# A nanobody on a plant-specific TIGR01589 domain, residue by residue

## The two sequences

What is the target? It is a plant-specific domain TIGR01589 family protein from Poaceae, the grasses, and the sequence may be one domain of it.

Target sequence: MALGDNSNPASYIHTVQHLIERCMTFGMSMEECMEALAKRADVQPVVTSTVWKELEKENKEFFDQYKQWMSEKRSATSNS

What is the binder? It is a nanobody of 112 residues, and it serves as the first template.

Starting binder sequence: EVQLVESGGGLVQAGGSLRLSCVASGIRLVFAIMAWYRQPPGNERDWVATIRFGDTTYADSVKGRFTVSRDNAKNTLYLQMNSLEPEDTATYYCWDLTRKIWGQGTLVTVSS

Predicted starting complex, target first:
């Protein structure tokens, strides 16, 4: 998957945003999404985290609930 | 501008099935917590089902008969209604819990 050859930066960012959205349908955290996109789409993790944080700013209440939902699904169990 | 538009309502015999659709515009459903409500004639709106990320919950009166689902590529929320009863007669609304936005409603009439 080649990104950004003749694309402007906005097109690349929109592509990364859509990839993040797909990761979220699988219940992935930001860190998991960073790893997956690096391996599967050759997206630098810093790009993924930057786009994720921007989406979070635009959708703060939604992302707060998403994080709580992820925590619930992964169990309240903690070894720490 | 955010809009929710329901469709798929109509007249159906008891025991029949219908699938309702709620098409969203102005928002992406991947960033929404969605629900279905219904309003029987002359009554208040009653909660039917909620889809929150990957979890679904249902009112006791519809469990086992209704299924909520979502197609993020089509930006559409669905309600599959099986084994319909006359008591299911109502205007059905989709609801965006995050933004507090109602759809316009679609009428379902179940005849005996």
């Amino acid at each position: 998957m080649a990104l950004g050859d003749n694309s402007n930066p906005a097109s690349y960012i929109h592509t990364v945003q859509h990839l993040i959205e797909r990761c979220m349908t699988f219940g992935m955290s930001m860190e998991e999404c960073m790893e997956a996109l690096a391996k599967r789409a050759d997206v630098q993790p810093v790009v993924t985290s930057t786009v994720w944080k921007e989406l979070e700013k635009e959708n703060k209440e939604f992302f707060d609930q998403y994080k709580q939902w992820m925590s619930e699904k992964r169990s309240a169990t903690s070894n720490s | 501008e955010v809009q929710l538009v329901e469709s798929g309502g109509g007249l159906v015999q008891a025991g029949g099935s219908l699938r309702l659709s709620c098409v969203a515009s102005g928002i992406r459903l991947v960033f929404a917590i969605m629900a279905w409500y219904r309003q029987p004639p002359g009554n208040e709106r009653d909660w039917v089902a909620t889809i929150r990320f990957g979890d679904t919950t249902y009112a006791d009166s519809v469990k086992g008969r209704f299924t909520v689902s979502r197609d993020n590529a089509k930006n559409t929320l669905y309600l599959q209604m099986n084994s319909l009863e006359p008591e299911d007669t109502a205007t059905y609304y989709c609801w965006d819990l995050t933004r507090k936005i109602w759809g316009q409603g679609t009428l379902v009439t179940v005849s005996s």

## The site

Where does the nanobody sit? In the starting model, CDR1 and CDR2 lie against target helices that offer both aromatic and charged side chains. Binder Arg28 pairs with the target's Glu21, and Phe31 and Phe53 share the target's Phe62. Binder Arg52 and Asp55 flank the target's Trp69, reaching the oppositely charged Glu72 and Lys73. Residues are numbered sequentially along each chain.

How is any of this known? Models generated the interfaces and a scoring step predicted the binding effects; nothing here was measured.

## Charged contacts around CDR1 and CDR2

Would it be possible to say how predicted binding shifts, if at all, when V30R in CDR1 and R52Y in CDR2 are combined?

Result: It is predicted to shift downward, so the template stays as it is. In the template, Val30 rests against the target's Glu21, while Arg52 lies along Trp69 and forms a salt bridge with Glu72. The new side chains cannot be placed reliably. Tyr52 has no positive charge to offer Glu72, which may contribute, but the pair cannot be separated.

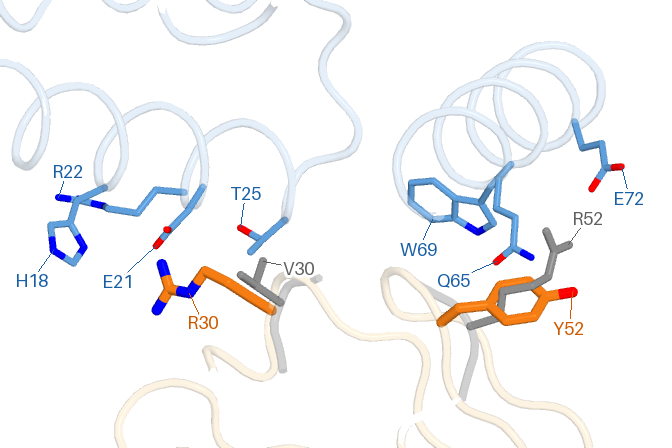
Close-up of V30R and R52Y, with old side chains gray, new ones orange and target residues, including Glu21, Trp69 and Glu72, blue. Here and below, any dashes link polar atoms that lie close in one sampled model; a bond that most other predictions lack is treated as absent in the text.

Is the design with R52Y and D55N, both in CDR2, worse at binding than the template?

Result: Yes, it is predicted to be worse, and neither replacement is kept. Asp55 starts with a hydrogen bond to the target's Trp69 and a salt bridge to Lys73; Arg52 bridges Glu72. The model gives no dependable contacts for Tyr52 or Asn55. Both replacements remove a charge that had an opposite partner, a plausible reason for the loss.

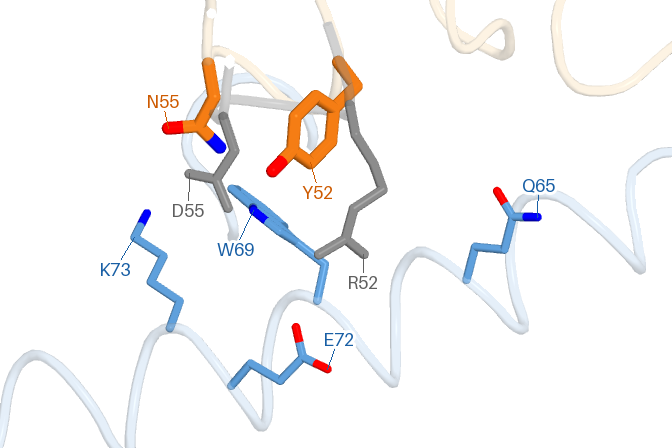
Close-up of R52Y and D55N near target residues Trp69, Glu72 and Lys73.

Is the design pairing D55F in CDR2 with R99E in CDR3 a poorer binder of the target than the template?

Result: Yes, a poorer binder by prediction, and the template is unchanged. Asp55 gives up its place beside the target's Trp69 and Lys73 to an uncharged ring, whose own position is uncertain. Arg99 has only a marginal contact with the target's Asn59. Losing the negative charge opposite Lys73 may matter, though R99E could also contribute.

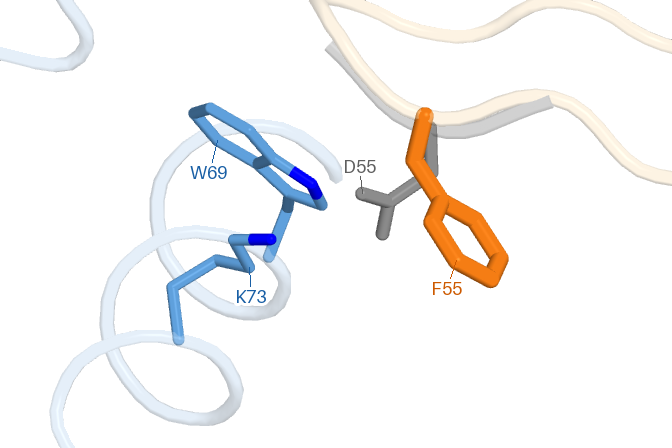
Close-up of D55F laid onto the earlier design's pose, near target residues Trp69 and Lys73.

True or false: a design with R52L in CDR2 and R99G in CDR3 would outperform the template in binding the target.

Result: False; it is predicted to underperform, and the template carries on. Arg52 covers the target's Trp69 and pairs with Glu72, whereas Arg99 is peripheral, near Asn59. No trustworthy pose shows what Leu52 or Gly99 does instead. Leucine is greasy but uncharged, so it cannot replace the salt bridge, one possible cause of the drop.

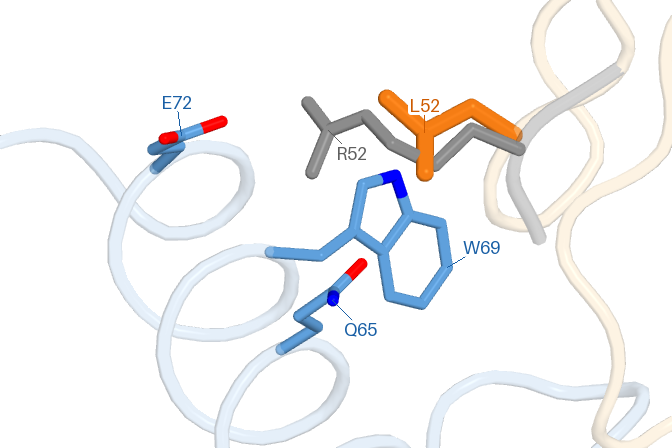
Close-up of R52L laid onto the earlier design's pose, near target residues Gln65, Trp69 and Glu72.

Would it be possible to say how predicted binding shifts, if at all, with R28L in CDR1 and R52F in CDR2?

Result: It is predicted to shift downward, and both arginines stay. Arg28 hydrogen-bonds to the target's His18 and forms a salt bridge with Glu21; Arg52 pairs with Glu72 and lies on Trp69. The replacements' contacts remain unresolved. Two positive charges disappear from beside acidic residues, which may explain the result without showing which loss weighs more.

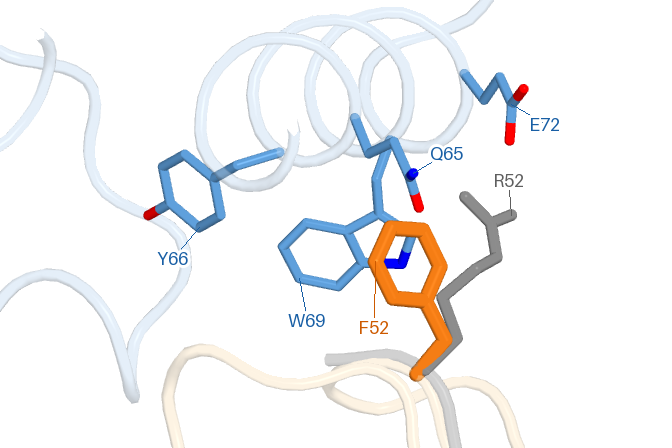
Close-up of R52F laid onto the earlier design's pose, near target residues Trp69 and Glu72.

## The CDR1 face

Is the I33W design, a single replacement in CDR1, worse at binding than the template?

Result: No, the two are predicted to be comparable, and Ile33 is retained. Ile33 touches the target's Gln65; Trp33 adds Phe62 and Trp69, and binder Thr98 gains a hydrogen bond to Gln65. Meanwhile, Arg28 loses His18, Arg52 loses Glu72 and Phe53 loses Gln65. The gains and losses may simply offset each other.

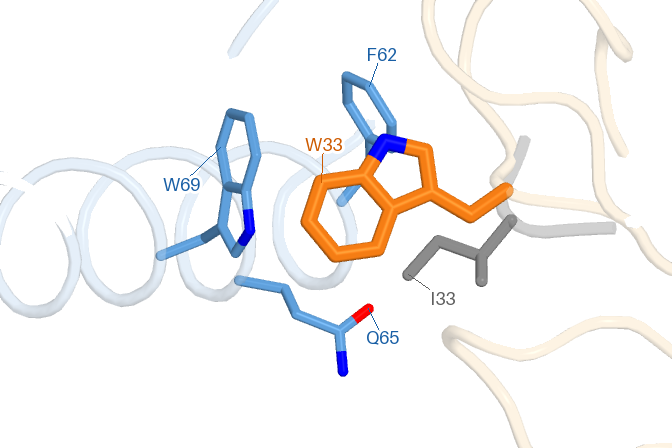
Close-up of I33W near target residues Phe62, Gln65 and Trp69.

Is the design with R28Y and V30Y, both in CDR1, a poorer binder of the target than the template?

Result: Yes, it is a poorer binder by prediction, and neither tyrosine is adopted. Arg28 and Val30 both meet the target's Glu21, the arginine through a salt bridge. Where the tyrosines settle is unclear. Tyrosine can form hydrogen bonds but normally carries no positive charge, so a weaker match to Glu21 is a reasonable inference.

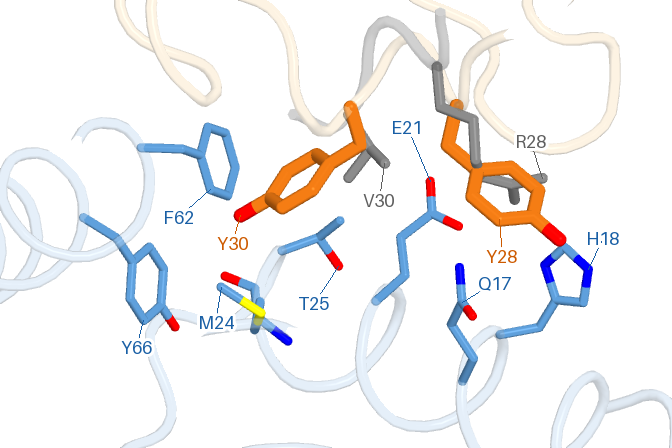
Close-up of V30Y and R28Y near target residues His18 and Glu21.

True or false: the F31Y design, changed only in CDR1, would outperform the template in binding the target.

Result: True; it is predicted to outperform it, and Tyr31 enters the template. Phe31 already nestles among the target's Glu21, Leu55, Phe62 and Phe63. Tyr31 keeps all four neighbors, adds Asn59 and hydrogen-bonds to Glu21. The likely benefit is an aromatic ring that also satisfies a polar partner.

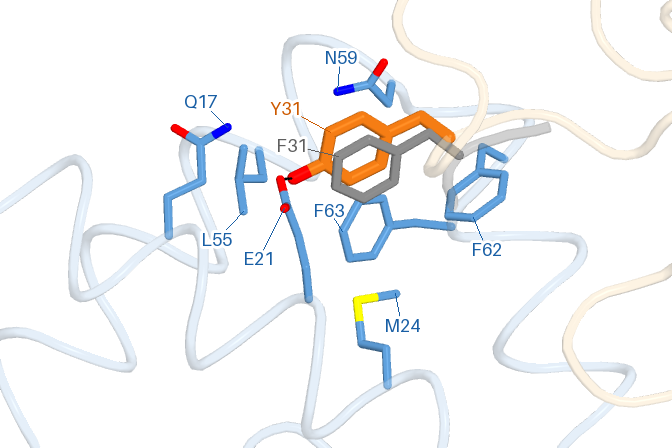
Close-up of F31Y near target residues Glu21, Leu55, Asn59, Phe62 and Phe63.

## CDR2 and its neighbors

Would it be possible to say how predicted binding shifts, if at all, with A32S in CDR1 and G54P in CDR2?

Result: It is predicted to shift upward, and both replacements are carried forward. Residue 32 stays at the fringe of the target's Phe62 whether alanine or serine. At position 54, glycine has a slight contact with Trp69, while proline rests against both Gly27 and Trp69. Proline's added surface may help, but the pair is not tested separately.

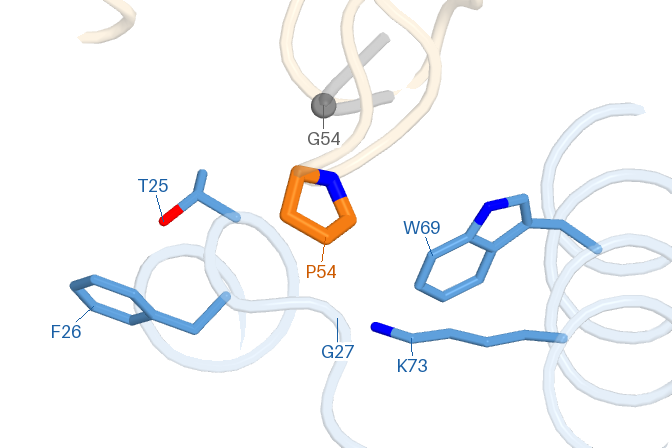
Close-up of G54P near target residues Gly27 and Trp69.

Is the design with R52Q and D55W, both in CDR2, worse at binding than the template?

Result: Yes, it is predicted to be far worse, and the template keeps Arg52 and Asp55. Both lie against the target's Trp69 in the current model, with Asp55 also hydrogen-bonded to it. The replacements have no reliable pose. Bulky Trp55 may fit poorly where a small acid sat, although R52Q could share the blame.

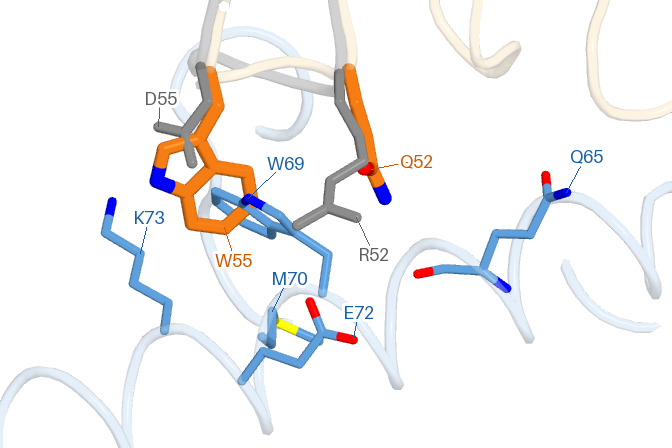
Close-up of D55W and R52Q laid onto the earlier design's pose, near target residues Trp69, Glu72 and Lys73.

Is the F53L design, a single CDR2 replacement, a poorer binder of the target than the template?

Result: Yes, a far poorer binder by prediction, so Phe53 remains. Phe53 sits among the target's Phe62, Gln65, Tyr66 and Trp69. Leu53 is smaller and not aromatic, but its placement is too uncertain to show which contacts survive. The contacts therefore do not settle why the predicted loss is so large.

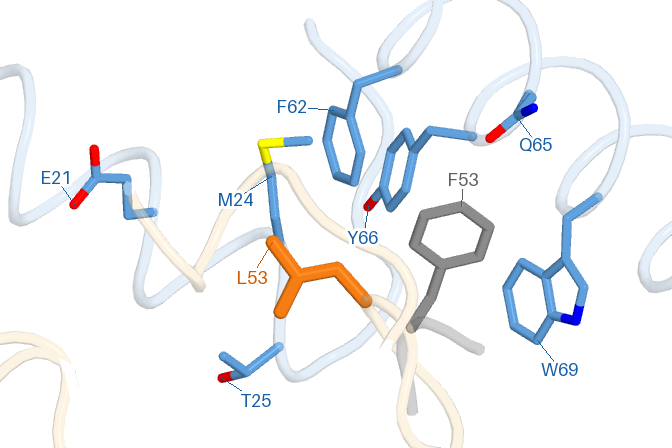
Close-up of F53L near target residues Phe62, Gln65, Tyr66 and Trp69.

True or false: the R28I design, changed only in CDR1, would outperform the template in binding the target.

Result: False; it is predicted to underperform by a wide margin, and Arg28 stays. Its salt bridge with the target's Glu21 is the contact at stake, and Ile28 has no dependable pose. Isoleucine cannot pair with an acid, so the missing charge is the likely reason. Here no second replacement clouds the reading.

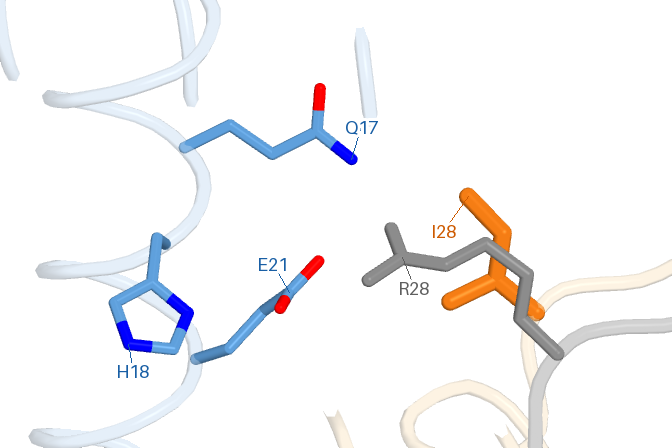
Close-up of R28I near target residues Gln17, His18 and Glu21.

## CDR3 and position 53

Would it be possible to say how predicted binding shifts, if at all, with L97Q and T98S, both in CDR3?

Result: It is predicted to shift downward, and the template is kept. Thr98 touches the target's Glu61, Phe62 and Gln65 and hydrogen-bonds to Gln65; Leu97 only grazes Gln65. Neither replacement holds a steady target contact, and binder Ile33, Phe53 and Asp55 also lose contacts. The drop may reflect this wider disruption rather than one side chain.

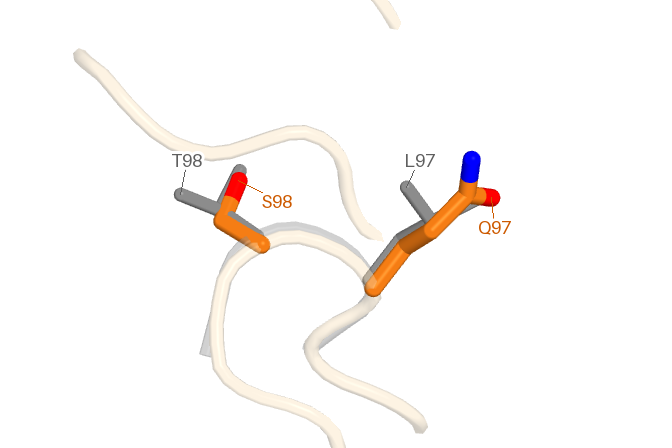
Close-up of T98S and L97Q, with the old binder laid onto the new pose and no target residue close enough to draw.

Is the F53W design, a single CDR2 replacement, worse at binding than the template?

Result: Yes, it is predicted to be worse, and Phe53 is retained. Trp53 still meets the target's Phe62 and Tyr66 but gives up Gln65 and Trp69. The replacement remains aromatic, so ring character alone does not secure the position; the larger side chain may fit less well.

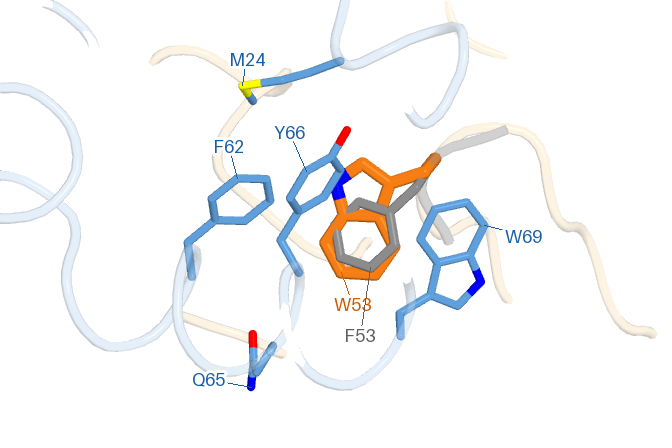
Close-up of F53W near target residues Phe62, Gln65, Tyr66 and Trp69.

Is the T98F design, changed only in CDR3, a poorer binder of the target than the template?

Result: Yes, a poorer binder by prediction, and Thr98 stays. Phe98 still touches the target's Glu61, Phe62 and Gln65, but the hydrogen bond to Gln65 is gone. Phenylalanine has no side-chain hydroxyl, and that lost polarity is a plausible reason.

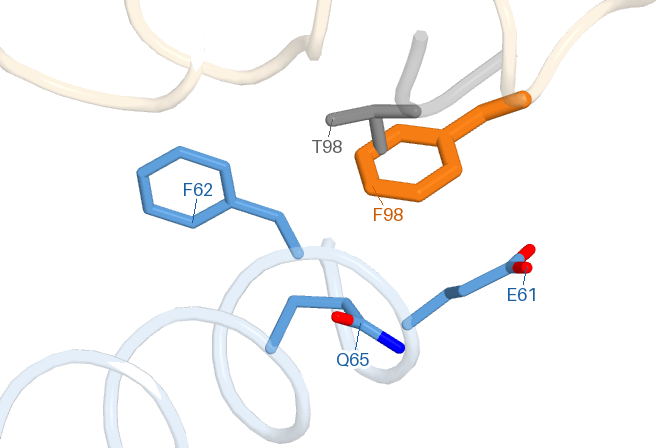
Close-up of T98F near target residues Glu61, Phe62 and Gln65.

True or false: the F53D design, a single CDR2 replacement, would outperform the template in binding the target.

Result: True; it is predicted to outperform it, and Asp53 joins the template. Phe53 had four target neighbors: Phe62, Gln65, Tyr66 and Trp69. Asp53 has one, Thr25. Counting contacts would suggest the opposite outcome, so they do not explain the gain. Perhaps a small, charged side chain simply suits this spot better than a greasy one.

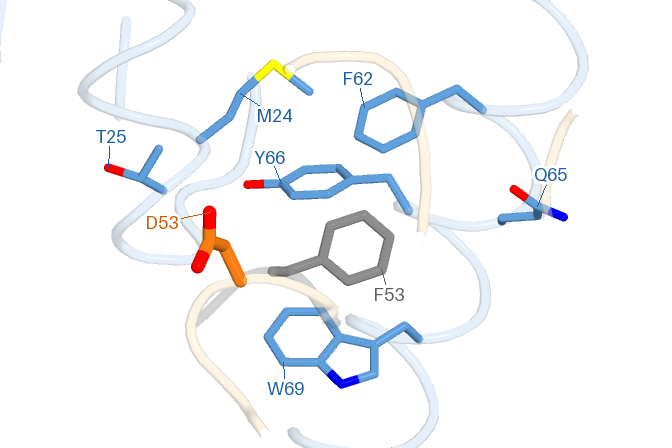
Close-up of F53D near target residues Thr25, Phe62, Gln65, Tyr66 and Trp69.

## The center of CDR1 and its surroundings

Would it be possible to say how predicted binding shifts, if at all, with I33M in CDR1 and R99K in CDR3?

Result: It is predicted to shift upward, and both replacements are carried forward. Ile33 touches only the target's Gln65; Met33 also reaches Tyr66 and Trp69. Lys99 has no steady target contact. Elsewhere, the backbone of binder Leu97 gains a hydrogen bond to Gln65, while Pro54 loses Trp69. Methionine's longer, flexible side chain may help, but the pair is not separated.

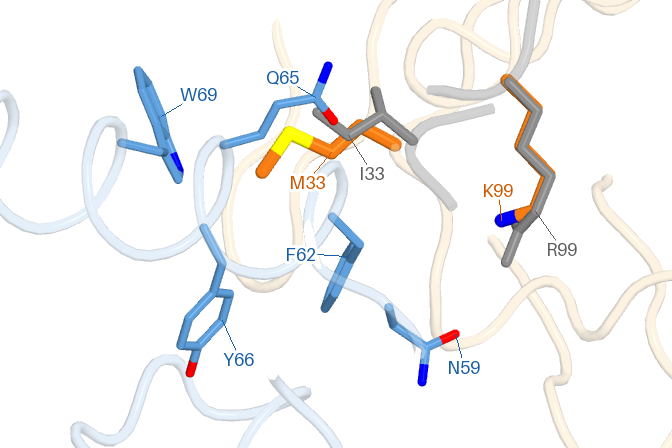
Close-up of I33M and R99K near target residues Asn59, Gln65, Tyr66 and Trp69.

Is the Y31F design, a single CDR1 replacement, worse at binding than the template?

Result: Yes, it is predicted to be far worse, so Tyr31 stays. Tyr31 hydrogen-bonds to the target's Glu21 and also meets Met24, Asn59, Phe62 and Phe63. Phe31 has no reliable pose, but it certainly lacks the hydroxyl. That fits the earlier predicted gain when tyrosine replaced phenylalanine here.

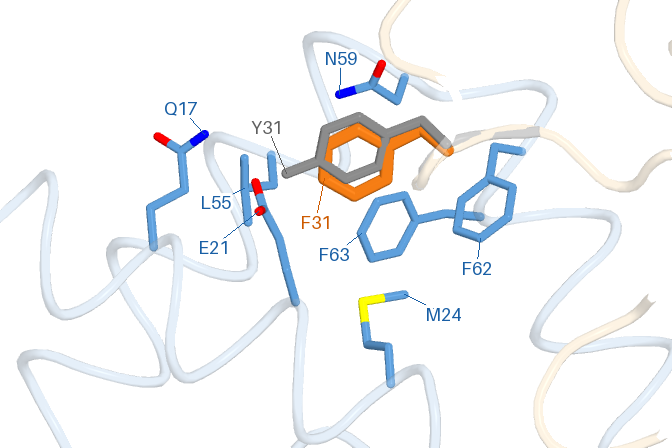
Close-up of Y31F near target residues Glu21, Met24, Asn59, Phe62 and Phe63.

## The resulting binder

Which design is the overall best? It is the template carrying F31Y, A32S, G54P, F53D, I33M and R99K. It is predicted to bind far better than the starting binder, with moderate confidence in its modelled interface.

Best binder sequence: EVQLVESGGGLVQAGGSLRLSCVASGIRLVYSMMAWYRQPPGNERDWVATIRDPDTTYADSVKGRFTVSRDNAKNTLYLQMNSLEPEDTATYYCWDLTKKIWGQGTLVTVSS

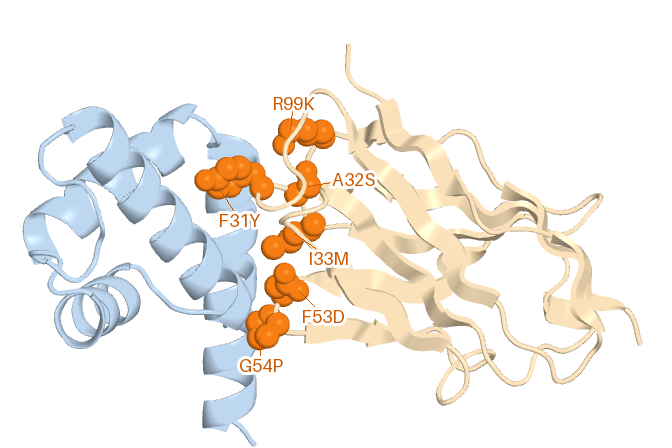
The whole final complex, with the target pale blue, the binder pale orange and the side chains that differ from the start shown as orange spheres.

## What this target wants from a binder

Which CDR1 features do the predictions favor? They favor a positive charge at position 28, opposite the target's Glu21: isoleucine alone is far worse there, and leucine and tyrosine fail in pairs. Position 31 wants an aromatic ring with a hydroxyl, supported by single replacements in both directions. Met33 is promising beside Gln65, Tyr66 and Trp69, but its gain came with R99K; Trp33 only matched isoleucine.

What about CDR2? Keeping Arg52 and Asp55 around Trp69 is favored, with Asp55 also facing Lys73. Every replacement tried at either position accompanied a predicted loss, though always in a pair. At position 53, aspartate is favored over phenylalanine, while leucine and tryptophan are best avoided; the contacts do not say why. Pro54 looks useful, but was tested only with A32S.

And CDR3? Thr98 is favored for combining a compact shape with a hydrogen bond to Gln65; phenylalanine keeps the neighbors but loses that bond. The separate roles of positions 30, 97 and 99 remain open.